Engineer: The target is the DUF6129 domain-containing protein from a Rhodocyclaceae bacterium.

Target sequence: MIAIDLARALARRFAGAADGPSCLAAFRAEYPLLRFYGCSEDDIPPRLSPWVAVEGVAVYLVDASAHCLSLTGDPESACGLVFAIEAGD

Starting nanobody, numbered sequentially along the chain: EVQLVESGGGVVQPGGSLRLSCAASGFTFRHSNMYWYRQAAGIERELIASIFLSVLRLYADSVKGRFTISRDNSENTMYLQMNSLRAEDTGLYYCVKHDNVLAPNLDDEADLHWGQGTLVTVSS

Backbone model:
């Protein structure tokens, strides 16, 4: 289970980071049981809403229960987070 | 119409490498969950790798560490880099797409689109 306040805090750190890959590596060291990813918002299917969005970073939950890694709306079953950079609005 | 065309199969010695490609058309490739399956003679099809969002990758234990799935969304192409090939990797390799991106059920054949397959033979 992933707490929404944790997701917001990590999204703020990601938004302020100079180097996305280094930021994700730090997250993995702090939370070794969770998976962390970064991508462009353009890769996200348009009908899916983020779980939280902070400072131009959209956060999605990752699930592994469907024989593959996919996105979920259920924080109880989630095993990680995707941080997607929003297109400039 | 969904089209998936595999290429890059061939005959290779044990320990060798091959790179498979899957050219995709008829759908929005960058938003799709994509898969590689393989089938050896007399055996059911085996899911060996999946990719979503270019970064969400999963592998069967039998190929983990040796095979790498990737995609190029600008070319609508998925790849499978196969290294350290073994005789048991011999089989027909399929590119696969699922219609339901957000809640894929790989047991429901009606939601799967299959390529024709490309043959990989690992022999000395």
């Amino acid at each position: 289970m992933i707490a929404i306040d944790l997701a917001r805090a990590l999204a703020r750190r990601f938004a302020g980071a100079a180097d996305g890959p280094s930021c994700l590596a730090a997250f993995r060291a702090e939370y070794p049981l969770l998976r962390f990813y970064g991508c462009s918002e353009d890769d996200i299917p348009p009908r899916l809403s983020p779980w939280v969005a902070v400072e131009g970073v959209a956060v999605y939950l990752v699930d592994a229960s469907a024989h593959c890694l996919s996105l979920t709306g259920d924080p109880e079953s989630a095993c990680g987070l995707v941080f997607a950079i929003e297109a400039g609005d | 119409e969904v089209q998936l065309v595999e290429s890059g199969g061939g005959v290779v010695q044990p320990g060798g490498s091959l790179r498979l490609s899957c050219a995709a058309s008829g759908f929005t490739f960058r938003h799709s969950n994509m898969y590689w399956y393989r089938q050896a003679a007399g055996i059911e099809r085996e899911l060996i790798a999946s990719i979503f969002l270019s970064v969400l990758r999963l592998y069967a234990d039998s190929v983990k560490g040796r095979f790498t799935i990737s995609r190029d969304n600008s070319e609508n192409t998925m790849y499978l880099q196969m290294n350290s090939l073994r005789a048991e990797d011999t089989g027909l390799y399929y590119c696969v797409k699922h219609d339901n991106v957000l809640a894929p059920n790989l047991d429901d054949e009606a939601d799967l689109h299959w390529g024709q397959g490309t043959l990989v033979t690992v022999s000395s």

Analyst: All structures and binding effects here are predicted, not measured.

Engineer: What happens on changing binder Arg30 to Thr, in CDR1?

Analyst: Predicted affinity falls sharply. Arg30 lies against target Asp42 and forms a salt bridge with Asp43, while the Thr variant has no reliable bound structure. Losing a positive charge beside those acids probably contributes. Arg30 stays.

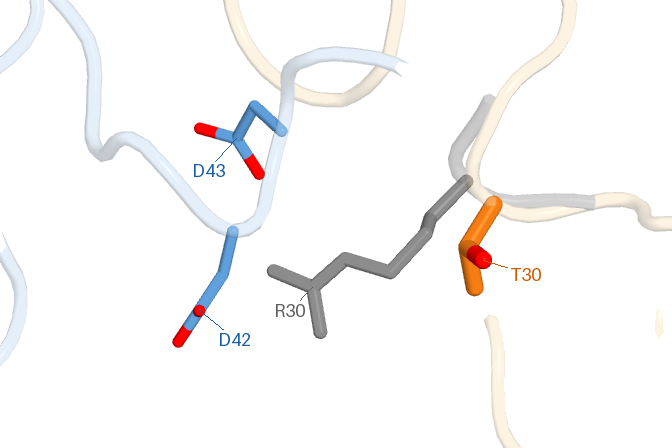
Arg30 to Thr near target Asp42 and Asp43, with the old side chain gray, the new one orange and target residues blue. Only one of the repeated predictions is pictured each time, with dashes for its possible hydrogen bonds; the description keeps to bonds found in a majority of the models.

Engineer: What about Pro104 to Glu, in CDR3?

Analyst: This variant is predicted to bind more tightly. Pro only grazes target Ala66 and Cys68, whereas Glu rests against target Thr72 and hydrogen-bonds to it and to the Gly73 backbone. Binder Ala103 also gains a backbone hydrogen bond with target Leu71 and contact with Asp63, and binder His31 reaches target Ile44. The new bonds plausibly anchor the loop. This becomes the best design so far.

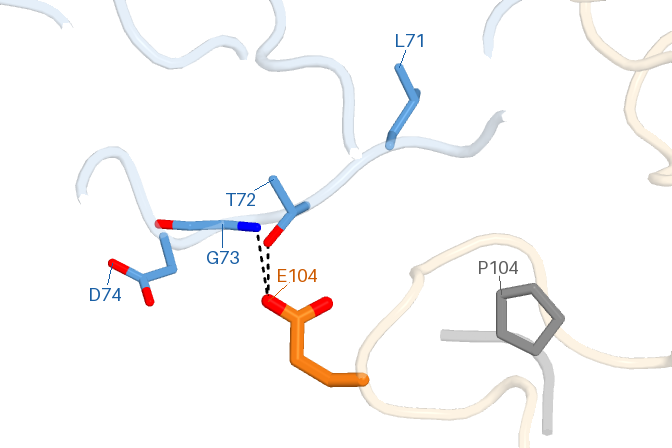
Pro104 to Glu near target Thr72 and Gly73, with the old binder laid onto the new pose.

Engineer: Building on that, how does Leu56 to Ile fare in CDR2?

Analyst: It is disfavored by the calculation. Leu touches target Tyr37, Leu69, Ser70 and Val82; Ile keeps only Tyr37 and Leu69, and neighboring contacts shift. Branching closer to the backbone may fit this largely hydrophobic patch less well, so Leu56 remains.

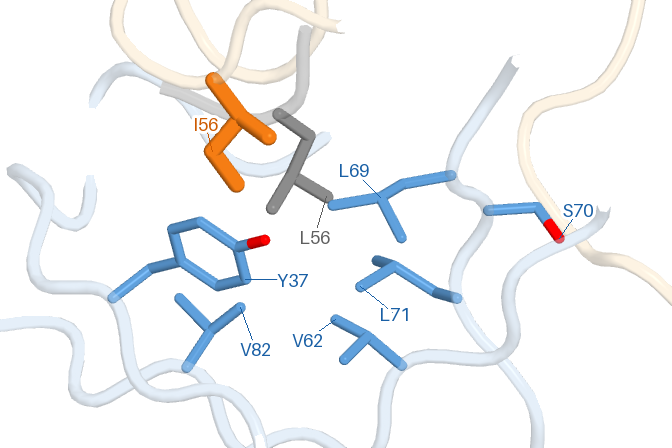
Leu56 to Ile among target Tyr37, Leu69, Ser70 and Val82.

Engineer: And Arg30 to Tyr?

Analyst: It is predicted to bind far more weakly. In the best design so far, Arg30 contacts target Asp42 and hydrogen-bonds to its backbone. With Tyr, the binder cannot be placed with confidence, suggesting that a neutral ring is a poor substitute beside this acidic stretch.

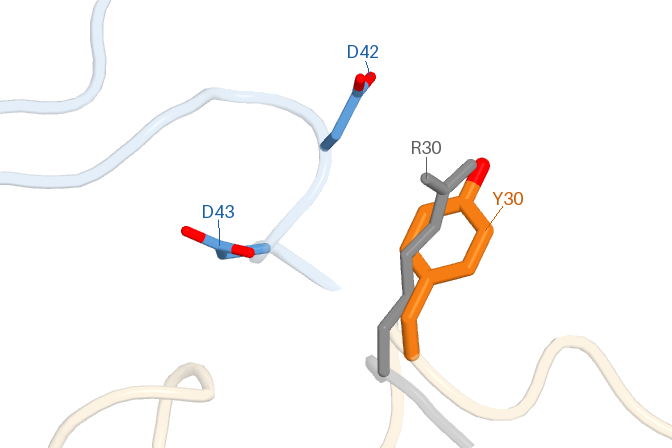
Arg30 to Tyr beside target Asp42 and Asp43.

Engineer: What does Phe52 to Ser do in CDR2?

Analyst: Predicted affinity drops steeply. The Phe ring sits against target Pro45 and Leu71, and no dependable complex emerges with Ser. A small polar group presumably cannot cover that nonpolar surface.

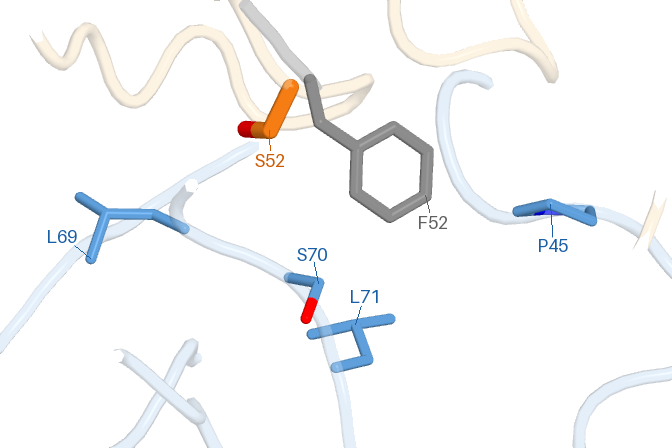
Phe52 to Ser, overlaid on the earlier pose, near target Pro45 and Leu71.

Engineer: And Phe52 to Tyr?

Analyst: The calculation strongly disfavors it, again leaving the binding mode uncertain. Tyr keeps the ring, but its hydroxyl may be crowded or lack a partner near target Pro45 and Leu71. Phe52 is kept.

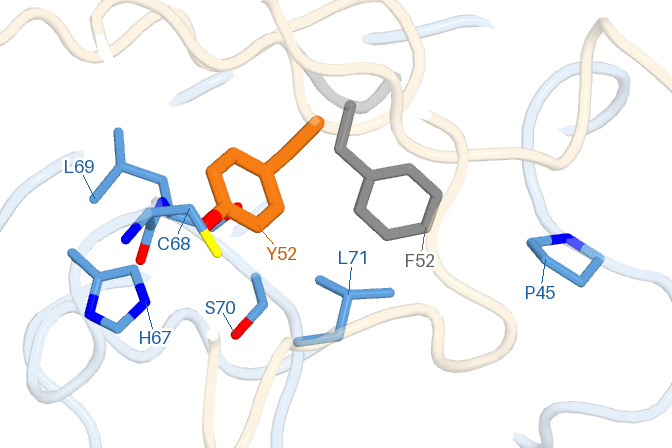
Phe52 to Tyr, overlaid on the earlier pose, near target Pro45, Ser70 and Leu71.

Engineer: How about Leu106 to Gly, in CDR3?

Analyst: Binding is predicted to be much weaker. Leu only brushes target Cys68 and Ser70, so its contacts don't explain why the Gly variant lacks a trustworthy pose. Glycine's flexibility might unsettle the loop.

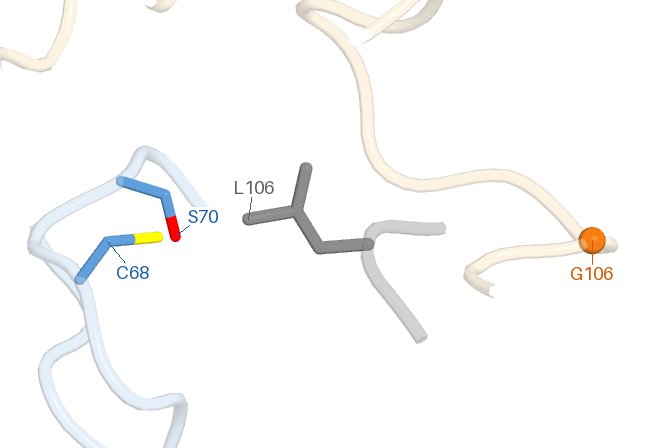
Leu106 to Gly, overlaid on the earlier pose, near target Cys68 and Ser70.

Engineer: What comes of Arg57 to Ile, in CDR2?

Analyst: Predicted affinity rises. Both side chains merely skim target Leu69, so the contacts offer no explanation. Ile57 joins Glu104 in the best design so far.

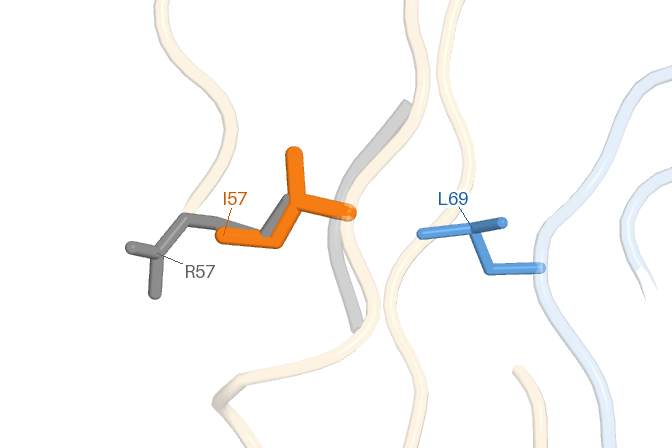
Arg57 to Ile beside target Leu69.

Engineer: And Asn33 to Leu, in CDR1?

Analyst: That variant is predicted to bind much more tightly. Asn has marginal contact with target Leu69 and Ser70, as Leu does with Cys68 and Leu69. Target Leu71 gains a backbone hydrogen bond with binder Val101 and loses contact with binder Leu53. The nonpolar side chain may act indirectly, by helping the loops settle. Leu33 is carried forward with Ile57 and Glu104.

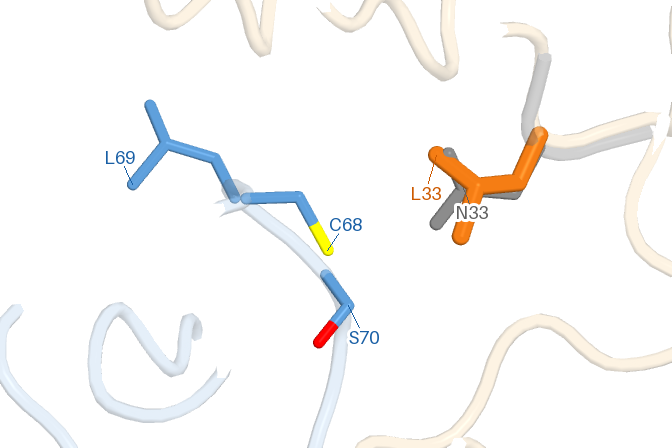
Asn33 to Leu near target Cys68, Leu69 and Ser70.

Engineer: In the same loop, what about His31 to Lys?

Analyst: It is heavily disfavored by the calculation. His hydrogen-bonds to the backbone of target Asp42 and lies along Asp43, Ile44, Pro45 and Pro46. Lys yields no convincing bound arrangement. Despite the nearby acids, the ring's shape and hydrogen bonding seem to matter more than positive charge.

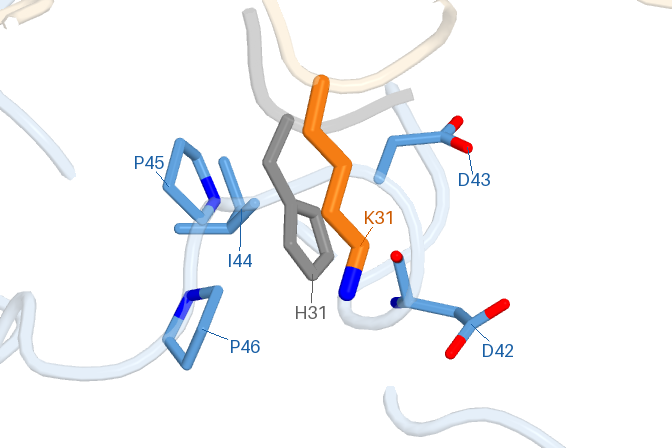
His31 to Lys along target Asp42 through Pro46.

Engineer: How does Leu53 to Lys fare in CDR2?

Analyst: Predicted affinity falls a long way. Leu nestles against target Asp43, Ile44 and Val82, and the Lys variant cannot be positioned reliably. Burying a charge beside Ile44 and Val82 likely costs more than Asp43 could repay.

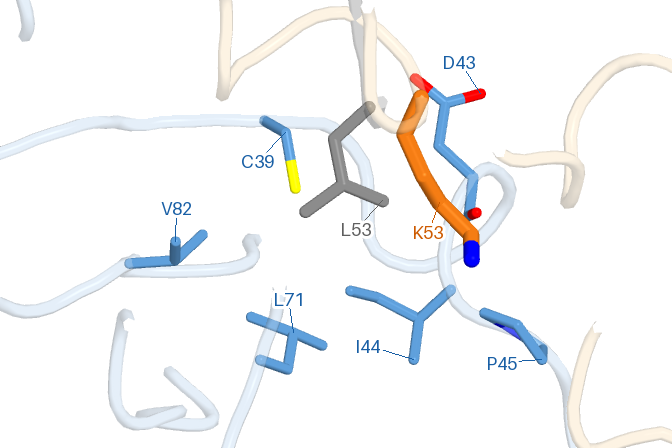
Leu53 to Lys, overlaid on the earlier pose, near target Asp43, Ile44 and Val82.

Engineer: What about Ile57 to Tyr?

Analyst: It is predicted to bind far more weakly. Tyr, like Ile, hardly meets target Leu69, and binder Leu58 even gains contact with that residue. The contacts don't account for the loss. Ile57 stays.

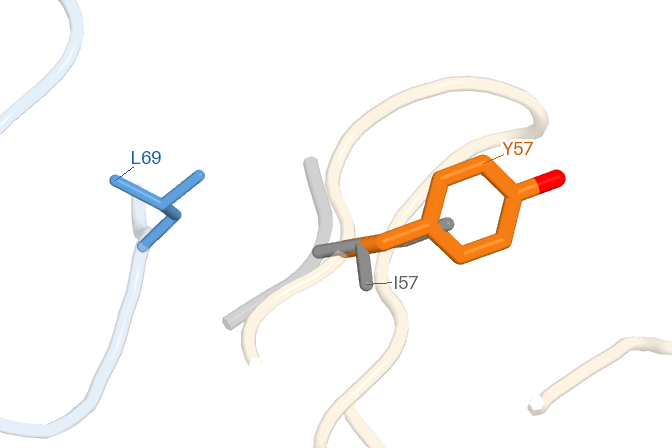
Ile57 to Tyr beside target Leu69.

Engineer: And Arg30 to Ser?

Analyst: Predicted affinity falls. The packing against target Asp42 and the salt bridge with Asp43 give way to a faint touch on Asp43. Ser costs less than Thr or Tyr, for unclear reasons, but all three results suggest that a long, positive side chain suits these acids.

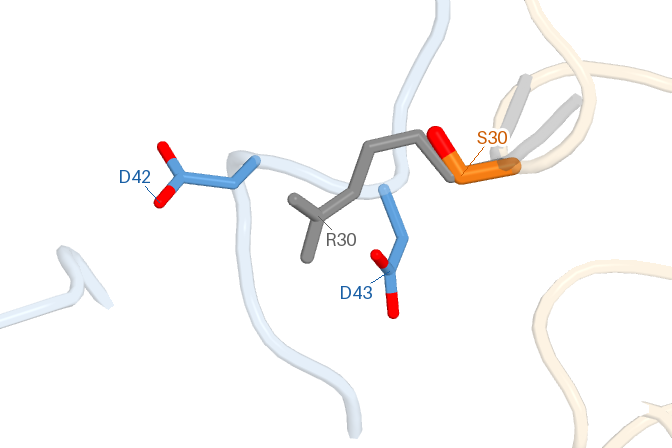
Arg30 to Ser beside target Asp42 and Asp43.

Engineer: What does Leu58 to Thr do in CDR2?

Analyst: Predicted affinity is essentially unchanged. Thr keeps target Cys68 and trades His67 for Leu69, while binder Ser50 loses its contact with Cys68. These shifts may roughly cancel. The best design so far retains Leu58.

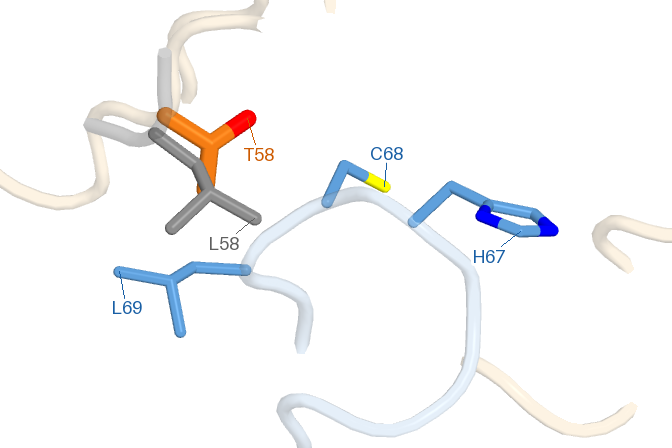
Leu58 to Thr near target His67, Cys68 and Leu69.

Engineer: How about Glu104 to Arg?

Analyst: The calculation strongly disfavors it. Glu's hydrogen bonds to target Thr72 and the Gly73 backbone disappear, and Arg finds no lasting contact. The site appears to want a hydrogen-bond acceptor, which the Arg side chain cannot supply.

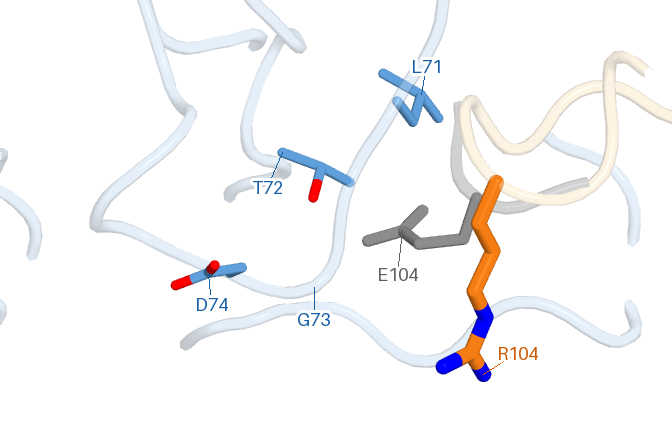
Glu104 to Arg near target Thr72, Gly73 and Asp74.

Engineer: And Val55 to Phe, in CDR2?

Analyst: This variant is predicted to bind more weakly. Val contacts target Tyr37, and Phe extends to Cys39 and Val82 as well. However, binder Leu53 and Leu56 both lose Val82, so the larger ring may displace well-fitted neighbors.

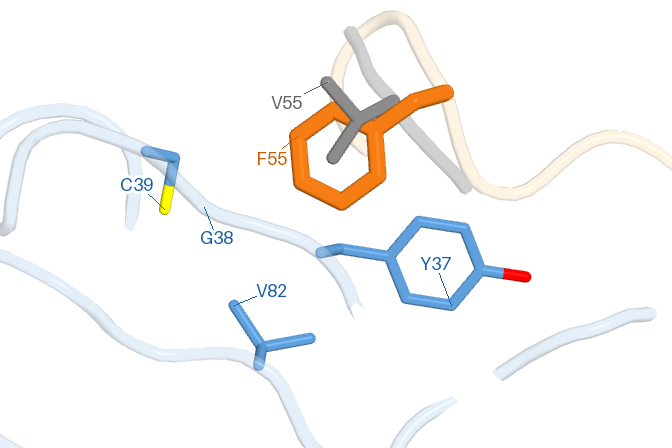
Val55 to Phe near target Tyr37, Cys39 and Val82.

Engineer: What happens with Val101 to Pro, in CDR3?

Analyst: Predicted affinity declines. Val makes a backbone hydrogen bond with target Leu71, whereas Pro just grazes Ser70, and contacts rearrange across CDR1 and CDR2. Proline lacks an amide hydrogen and restricts the backbone, either of which could explain the lost bond.

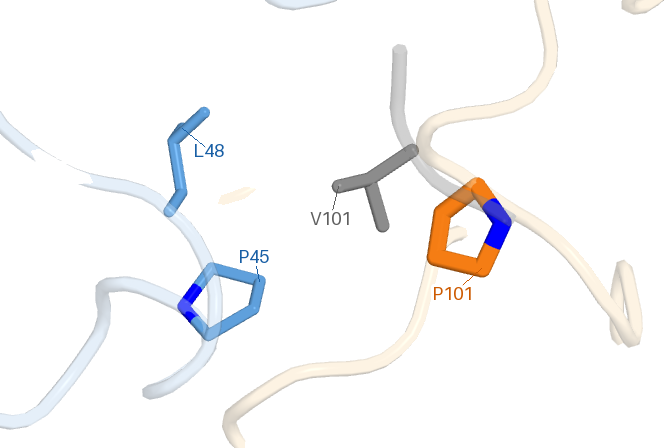
Val101 to Pro with target Pro45 and Leu48.

Engineer: And Leu106 to Gln?

Analyst: It is disfavored by the calculation. Leu lightly touches target Ala66, Cys68 and Ser70, and Gln still brushes Cys68 and Ser70, so the contacts explain little. Together with the Gly result, this hints that hydrophobic bulk supports the loop.

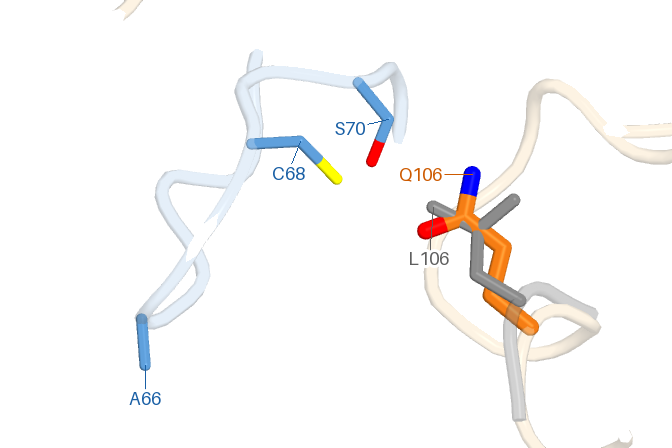
Leu106 to Gln near target Ala66, Cys68 and Ser70.

Engineer: Which design ranks highest overall?

Analyst: The one combining Asn33 to Leu, Arg57 to Ile and Pro104 to Glu. It is predicted to bind much more tightly than the start, with a confidently modelled interface.

Its sequence: EVQLVESGGGVVQPGGSLRLSCAASGFTFRHSLMYWYRQAAGIERELIASIFLSVLILYADSVKGRFTISRDNSENTMYLQMNSLRAEDTGLYYCVKHDNVLAENLDDEADLHWGQGTLVTVSS

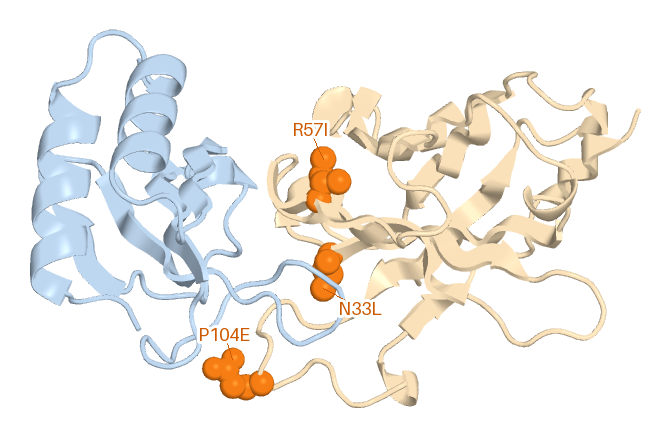
The whole final complex, with the target pale blue, the binder pale orange and the changed side chains Leu33, Ile57 and Glu104 as orange spheres.

Engineer: So what does this target want from a binder?

Analyst: In CDR1, the predictions favor a positive Arg30 beside target Asp42 and Asp43, and a hydrogen-bonding His31 ring along target Asp42 through Pro46. In CDR2, they favor closely fitted nonpolar side chains: Phe52 on target Pro45 and Leu71, and Leu53, Val55 and Leu56 over the patch containing target Tyr37, Ile44 and Val82. In CDR3, they favor backbone bonds from Val101 and Ala103 to target Leu71, and an acceptor such as Glu104 facing target Thr72 and Gly73.

They also prefer aliphatic side chains at binder positions 33, 57 and 106, despite little direct contact, while position 58 accepts Leu or Thr. They argue against removing the charge at 30, putting Lys at 31 or 53 or Arg at 104, adding polarity at 52, introducing aromatic bulk at 55 or 57, moving the branch at 56, and placing proline at 101.